The target was a DUF3168 domain-containing protein from a Planctomycetota bacterium.

Target sequence: MATTAEIADAVVAVLASVPGPIPVQAGRSWLPLADLTEMEALRVTVVPAGRTIAPAARDLLVHDHRIEIAVQQRLTSDAATDLDPLEALVERLALHLAHTPLVITGLSWVGAEHAPLVAHEHLNELRQFTSLLVVTYRSWETR

Starting nanobody, numbered sequentially rather than by an antibody scheme: QVQLQESGGGLVQPGGSLRLSCAASGTISYINPMGWYRQAPGKERELVASIIGESVIYYAESVEGRFTISRDNVKNTLYLQMNSLKPEDTAMYYCRDFDTGSWGQGTQVTVSS

Structure prediction before any mutation:
Amino acid sequence: MATTAEIADAVVAVLASVPGPIPVQAGRSWLPLADLTEMEALRVTVVPAGRTIAPAARDLLVHDHRIEIAVQQRLTSDAATDLDPLEALVERLALHLAHTPLVITGLSWVGAEHAPLVAHEHLNELRQFTSLLVVTYRSWETR
Amino acid sequence: QVQLQESGGGLVQPGGSLRLSCAASGTISYINPMGWYRQAPGKERELVASIIGESVIYYAESVEGRFTISRDNVKNTLYLQMNSLKPEDTAMYYCRDFDTGSWGQGTQVTVSS
């Protein structure tokens, strides 16, 4: 049975094939995102954020793995022409993951949640685009 | 509708520690962005720390390494652990839910010898 970290790595691999004009170079991390003051490039961080374990049958456990995908970029302006392409990118990441199975057997897609679309406090206080996508995959364990 | 109640402030000596709590009532999505602001006398409120989801965390430079934001999604409670407190940390501290824009009433932190 795959660990949540292995699932996060498989998500990184799938994100590498997202089509579009902005290339995606995702990385996996356990820690809070790095300070962006030195970076102007788009940053996509895949975090194995949590796991819930529950019984499914008498000898069967279900594991729901929550993977957070943070999309961040330092901005020179907060005009819509700078923000709309980034939000559209996050939509493409979500759809690509929804339609592309991970290269791990025995996983089921549960769903995705995209919130916030844009963190307004980061725009206002940091001049930074920050968006969060949370995807959940399910695996099964005999006990 | 979300109501927020801060607690845990007080008077402390320089180098001391406090833990602030912000209890939320009502229905909140567990991934709501939340944060702590502070306002010193005669100054505007400033963002001190924020948390989005479980892992996306921000700290202001003035508090990085000294303060830790966390939350308990089962209890709907946001925390701010404040260590190595300095007189310039003296302020009213406010919790905010960024999804609704709600503020708490604030809790006073005073760092004085």
């Amino acid at each position: 049975m795959a660990t949540t970290a292995e699932i996060a790595d498989a998500v990184v691999a799938v994100l590498a094939s997202v089509p579009g004009p902005i290339p995606v170079q995702a990385g996996r991390s356990w820690l809070p995102l790095a300070d962006l003051t030195e970076m102007e490039a788009l940053r996509v961080t895949v975090v194995p954020a949590g796991r819930t374990i529950a019984p499914a049958a008498r000898d069967l456990l279900v594991h729901d793995h929550r993977i957070e995908i943070a999309v961040q970029q330092r901005l020179t302006s907060d005009a819509a022409t700078d923000l709309d392409p980034l939000e559209a990118l996050v939509e493409r990441l979500a759809l690509h993951l929804a339609h592309t199975p991970l290269v791990i057997t025995g996983l089921s897609w549960v769903g995705a949640e995209h919130a916030p679309l844009v963190a307004h406090e980061h725009l206002n206080e940091l001049r930074q685009f920050t968006s969060l996508l949370v995807v959940t995959y399910r695996s099964w364990e005999t006990r | 509708q979300v109501q927020l109640q801060e607690s845990g402030g007080g008077l402390v000596q320089p180098g001391g520690s406090l833990r602030l709590s912000c209890a939320a009532s009502g229905t909140i999505s567990y991934i709501n962005p939340m944060g702590w602001y502070r306002q010193a006398p005669g100054k505007e409120r400033e963002l001190v720390a924020s948390i989005i989801g479980e892992s996306v965390i921000y700290y202001a430079e003035s508090v990085e390494g000294r303060f830790t934001i966390s939350r308990d999604n089962v209890k709907n409670t946001l925390y701010l652990q404040m260590n190595s407190l300095k007189p310039e940390d003296t302020a009213m501290y406010y919790c905010r839910d960024f999804d609704t824009g709600s503020w708490g009433q604030g809790t006073q932190v005073t760092v004085s010898s």

All structures and binding outcomes described here were computed, not measured.

The first design combined P33L in the nanobody's CDR1 with E54R in CDR2. Pro33 had rested against target Pro116. Glu54 had touched target Ala49, formed a salt bridge with Arg66 and made a backbone hydrogen bond to Glu68, despite their like charges. The variant showed far poorer predicted binding than the starting sequence, which remained the template. It could not be placed reliably on the target; repulsion between the new arginine and target Arg66 may have contributed, as may the bulk of leucine.

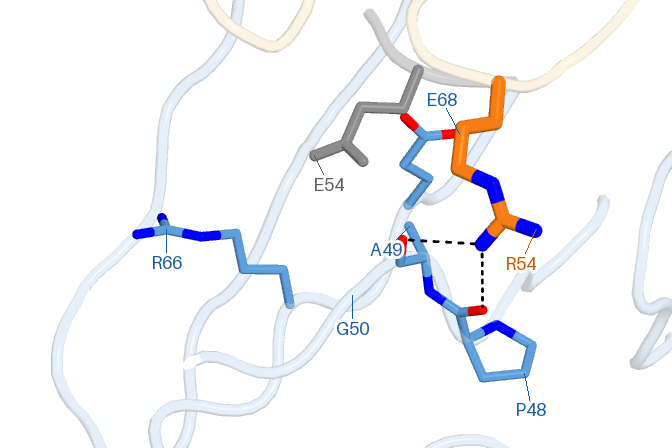
E54R near target Ala49, Arg66 and Glu68, with the old side chain gray, the new one orange and target residues blue. These views use one predicted model apiece and draw its polar contacts as dashes; the discussion ignores those that don't recur across predictions.

Next came S50W and S55F, both in CDR2. Ser50 had hydrogen-bonded to target His122, while Ser55 lay against target Val47 and held Glu68 through backbone and side-chain hydrogen bonds. The takeaway was that modelled binding deteriorated sharply. No dependable pose emerged, but both substitutions traded a small hydrogen-bonding group for a large ring that probably lacked room.

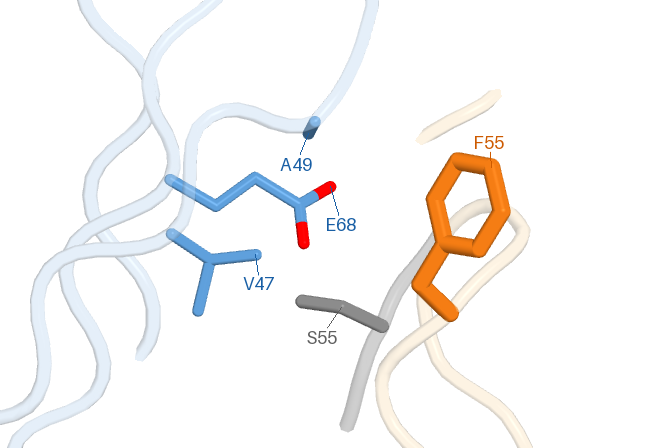
S55F overlaid on the template's pose, with target Val47, Ala49 and Glu68.

G53N and S55T were examined together. Gly53 had grazed target Glu68 and Leu132, close to where the binder's Ser55 bonded to that glutamate. Predicted binding was greatly diminished, and the complex was poorly defined. Threonine keeps a hydroxyl, so I suspect its extra methyl group, the loss of glycine's backbone freedom, or both.

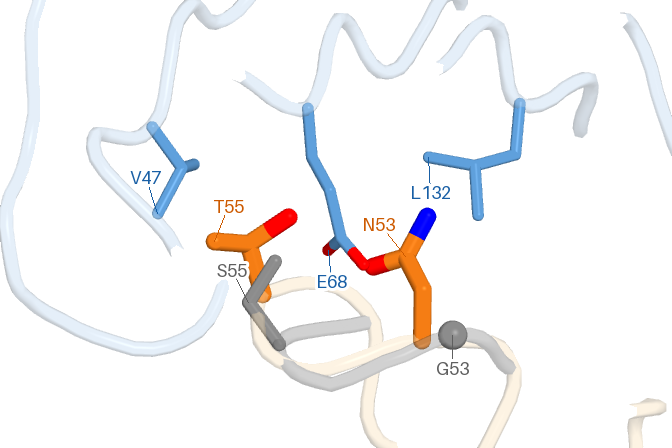
S55T and G53N superposed on the template's pose, beside target Val47, Glu68 and Leu132.

Another design paired G53T with Y58H, changing the glycine beside target Glu68 and Leu132 and the CDR2 tyrosine that leaned on target Leu126. It showed much poorer computed binding, with no trustworthy placement. A branched residue may have strained the loop, and the more polar histidine would be a less natural partner for leucine.

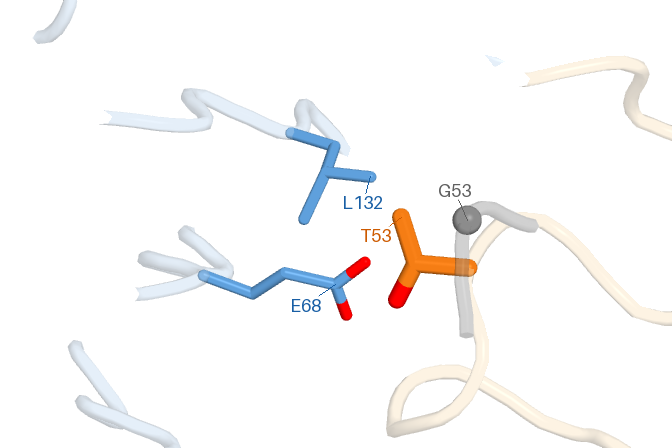
G53T laid onto the template's pose, near target Glu68 and Leu132.

S29A and Y58F each removed a hydroxyl. Ser29 in CDR1 had only brushed target Glu113, while Tyr58 lay on target Leu126. The upshot was that predicted binding deteriorated, plainly though not drastically. The pose was uncertain, so the contacts could not explain the loss or assign it to either substitution.

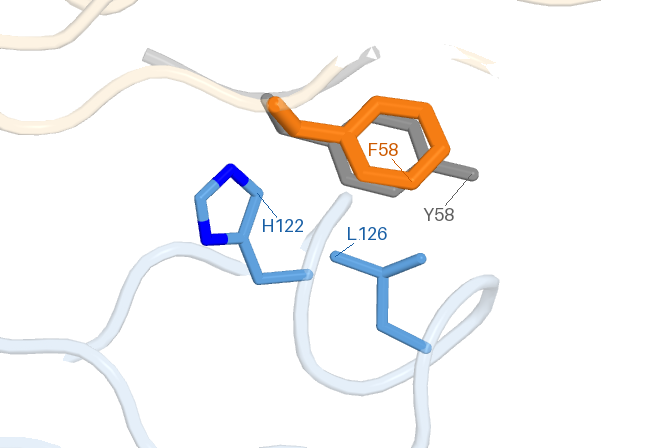
Y58F alongside target His122 and Leu126.

S55T was then tried with F98Y. Ser55 had engaged target Val47 and Glu68, and Phe98 in CDR3 had pressed against target Glu121. Modelled binding was severely reduced, and no convincing arrangement was found. Each substitution added just one heavy atom, suggesting that at least one of these sites was closely fitted.

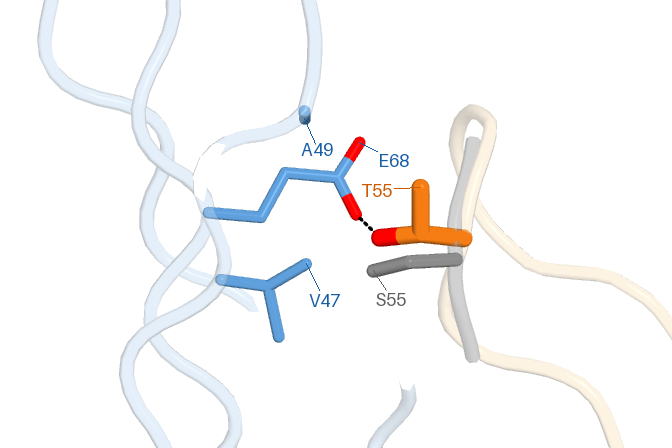
S55T with target Val47, Ala49 and Glu68.

P33A and I52L altered two residues that shared a partner: both Pro33 and the CDR2 residue Ile52 had sat against target Pro116, with the isoleucine also reaching Leu132. This variant showed better predicted binding and became the template. Ala33 made no persistent contact, and Leu52 only skimmed target Glu68, Ala119, His122, Thr130 and Leu132. Elsewhere, binder Tyr30 gained packing against target Glu113 and Val134 and a hydrogen bond to Thr136, while binder Glu54 lost its salt bridge to target Arg66. The pair may have let CDR1 settle more closely onto the target's strands.

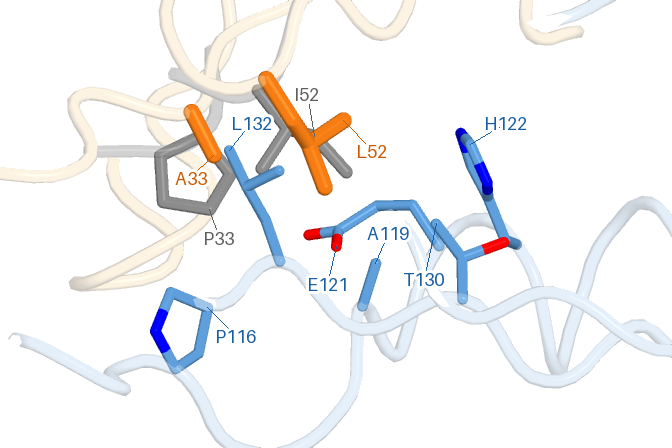
I52L and P33A among target Pro116, Ala119, His122, Thr130 and Leu132.

On that background came V56I in CDR2 and D99V in CDR3. Val56 had lightly touched target Pro32, Ala70, Gln72, Thr130 and Leu132, and Asp99 had just reached target Pro116. The takeaway was that computed binding improved, and both substitutions entered the template. Ile56 now nestled against target Ala70, Thr130 and Leu132, while Val99 grazed target Ala115 and Pro116. Binder Ala33 also came to rest on that proline, although binder Tyr30 lost its contacts with target Val134 and Thr136, and binder Ile31 its packing on target Glu113. Either fuller packing on the strands or removal of a charge beside a nonpolar loop could have accounted for the gain.

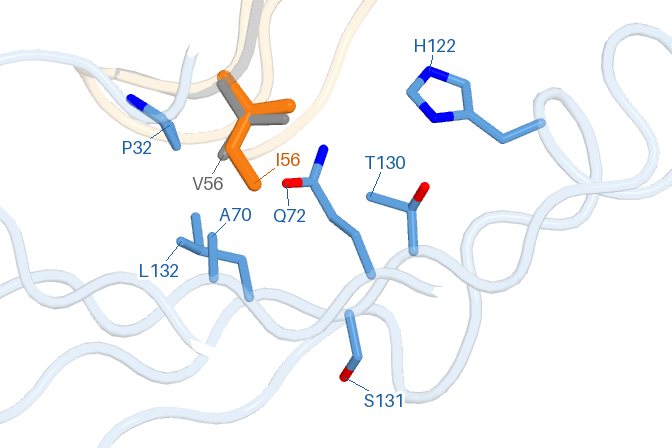
V56I facing target Pro32, Ala70, Gln72, Thr130 and Leu132.

D97G and F98L were examined in CDR3, where Asp97 had made glancing contact with target Glu121 and Phe98 had lain against it. Predicted binding was greatly diminished relative to the new template. Gly97 had no stable partner, and Leu98 scarcely reached the glutamate. Target Glu121 instead met binder Leu47 and Ser50, while the framework residues Tyr37 and Leu47 both lost target Glu125, and Tyr37 lost target Glu121 too. The smaller side chains apparently changed how this target helix sat on the framework.

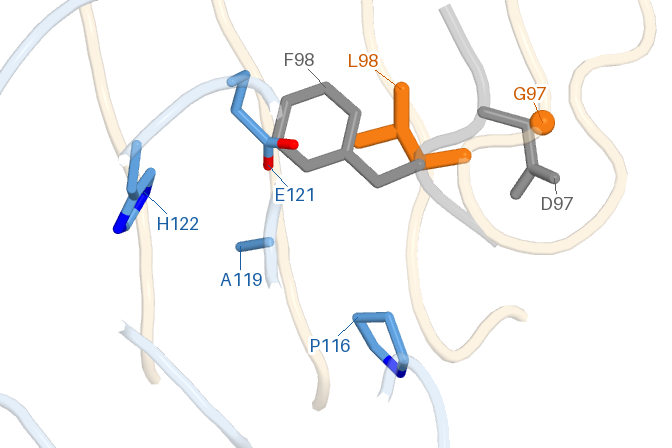
F98L and D97G near target Pro116, Ala119, Glu121 and His122.

Y58K and F98M replaced the rings that had rested on target Leu126 and Glu121, respectively. The design showed far poorer modelled binding and had no well-defined pose. Flexible chains probably offered the helix less of a surface than the rings had, and any attraction between the lysine and target Glu125 was apparently not enough to compensate.

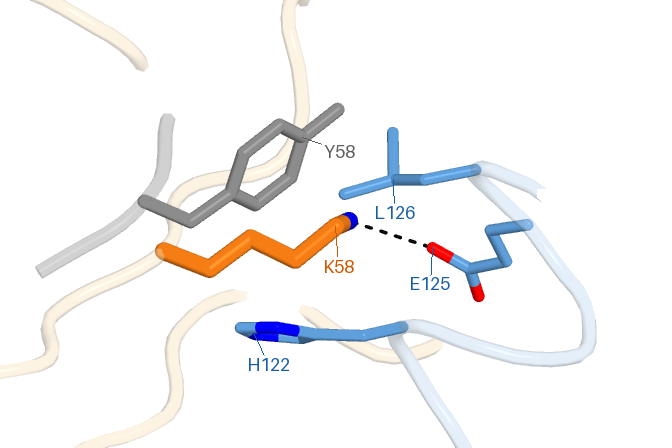
Y58K beside target His122, Glu125 and Leu126.

L52P was combined with F98A. Leu52 had loosely contacted a target patch including His122 and Leu132, and Phe98 had covered target Glu121. The result was that predicted binding deteriorated steeply, leaving no reliable contacts to inspect. Proline may have distorted the CDR2 backbone, while alanine removed most of the packing surface at position 98.

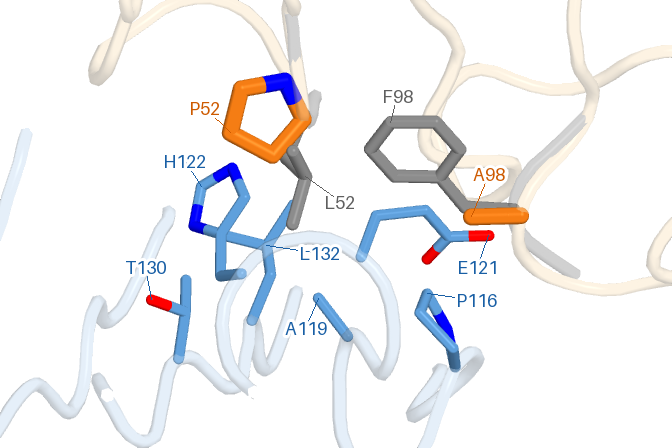
L52P and F98A overlaid on the template's pose, with target Pro116, Glu121, His122 and Leu132.

S55R and Y58W were examined next. In this template Ser55 was tucked against target Pro32 and Val47, still bonded to Glu68, and Tyr58 met target Leu126. Computed binding was heavily reduced, and the nanobody's position was unresolved. Arginine might seem a good partner for a glutamate, but the serine's niche was probably too small for it; tryptophan may have added crowding of its own.

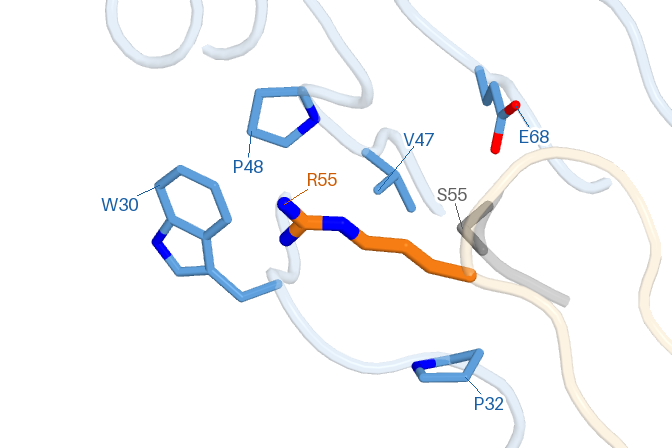
S55R among target Trp30, Pro32, Val47 and Glu68.

N32G and F98Y changed a CDR1 asparagine that had brushed target Arg66 and the phenylalanine on target Glu121. The variant showed much poorer predicted binding, without a credible pose. Both designs containing Tyr98 had now fared badly, hinting that its hydroxyl was unwelcome, although glycine could also have loosened CDR1.

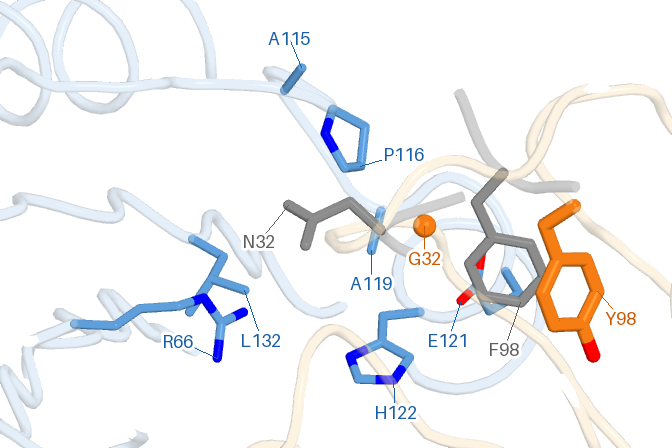
F98Y and N32G with target Arg66, Pro116, Glu121 and His122.

L52E and S55R put opposite charges into CDR2. Leu52 had skimmed target Glu68 and Leu132, among others, and Ser55 had hydrogen-bonded to the same glutamate. The takeaway was that modelled binding deteriorated badly. The geometry was uncertain, but besides the arginine's bulk, a carboxylate between acidic and hydrophobic neighbours would probably be costly.

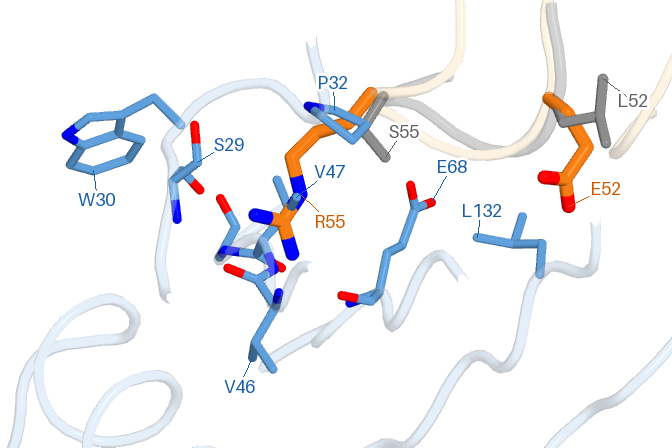
L52E and S55R superposed on the template's pose, near target Trp30, Pro32, Val47, Glu68 and Leu132.

N32M was examined with S55R, exchanging the asparagine at the edge of target Arg66 and the serine against target Pro32, Val47 and Glu68. Predicted binding was greatly diminished, and no secure placement emerged. Arg55 had now accompanied large losses with three different partners, making it the likelier cause, though it was never tested alone.

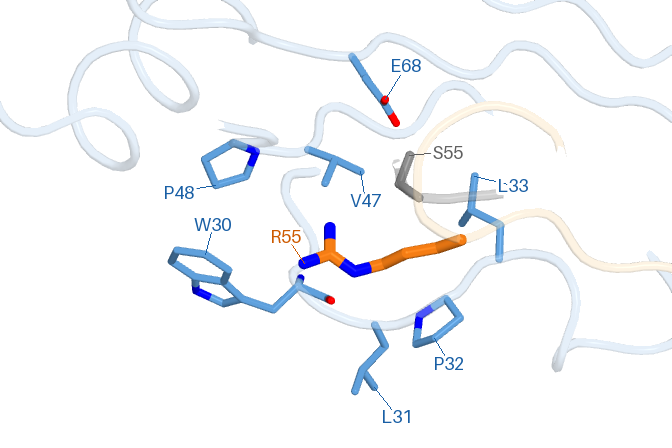
S55R beside target Trp30, Pro32, Leu33, Val47 and Glu68.

G53P and I56G changed the flexibility of CDR2 at two points. Gly53 had lightly contacted target Arg66, Glu68 and Leu132, while Ile56 sat on target Ala70, Thr130 and Leu132. This design showed far poorer computed binding and could not be positioned with confidence. Proline may have forced an unsuitable turn, and glycine left no side chain to cover the strands.

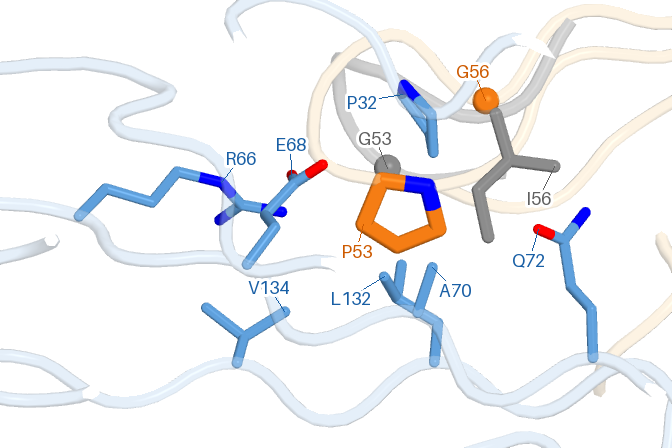
I56G and G53P laid onto the template's pose, with target Arg66, Glu68, Ala70 and Leu132.

I56V and Y58F restored the original valine in place of the isoleucine on target Ala70, Thr130 and Leu132, and removed the hydroxyl from the ring on target Leu126. The upshot was that predicted binding improved, and both were kept. Val56 touched its surroundings only lightly, whereas Phe58 retained the packing on target Leu126. Binder Tyr30 regained target Val134, and binder Ile31 picked up target Glu113 and His114. A slightly smaller CDR2 surface may have let CDR1 sit closer. Y58F had earlier accompanied a loss, so that result probably reflected S29A or the different template.

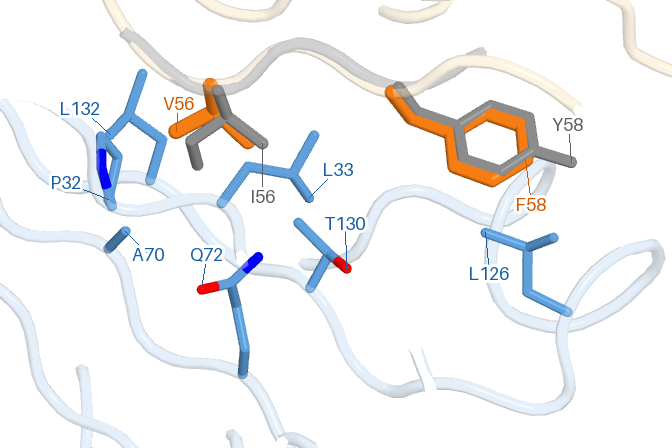
I56V and Y58F near target Pro32, Ala70, Gln72, Leu126, Thr130 and Leu132.

That design was the best overall, with far better predicted binding than the start and a confidently modelled interface. It carried P33A, I52L, Y58F and D99V.

Final sequence: QVQLQESGGGLVQPGGSLRLSCAASGTISYINAMGWYRQAPGKERELVASILGESVIFYAESVEGRFTISRDNVKNTLYLQMNSLKPEDTAMYYCRDFVTGSWGQGTQVTVSS

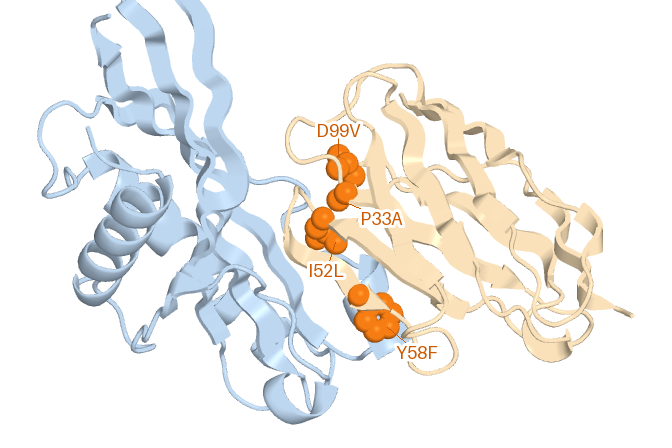
The whole final complex, with the target pale blue, the binder pale orange and side chains that differ from the start as orange spheres.

The predictions favored a binder that covered both the target's strands and the adjoining helix. On the strands, CDR1 supplied aromatic and aliphatic packing: Tyr30 met target Arg66, Glu113 and Val134 and hydrogen-bonded to the arginine, while Ile31 spanned target Glu113 to Ala115, Leu132 and Val134. In CDR2, Glu54 and the small, polar Ser55 held target Glu68 through hydrogen bonds, and the original salt bridge to target Arg66 was dispensable. At the helix, phenylalanines at binder positions 58 and 98 rested on target Leu126 and Glu121, respectively. They were supported by binder Tyr37 and Leu47 on target Glu125, a hydrogen bond from binder Ser50 to target His122, and a salt bridge from binder Arg96 to target Glu121.

Around those contacts, the predictions favored modest nonpolar binder residues, namely Ala33, Leu52, Val56 and Val99, with glycine kept at 53. They disfavored designs that enlarged Ser50, Gly53 or Ser55, replaced Phe98, put proline or a charge at 52, or had histidine, lysine or tryptophan at 58. Because every substitution came with a partner, these preferences are firmer for the combinations than for any single residue.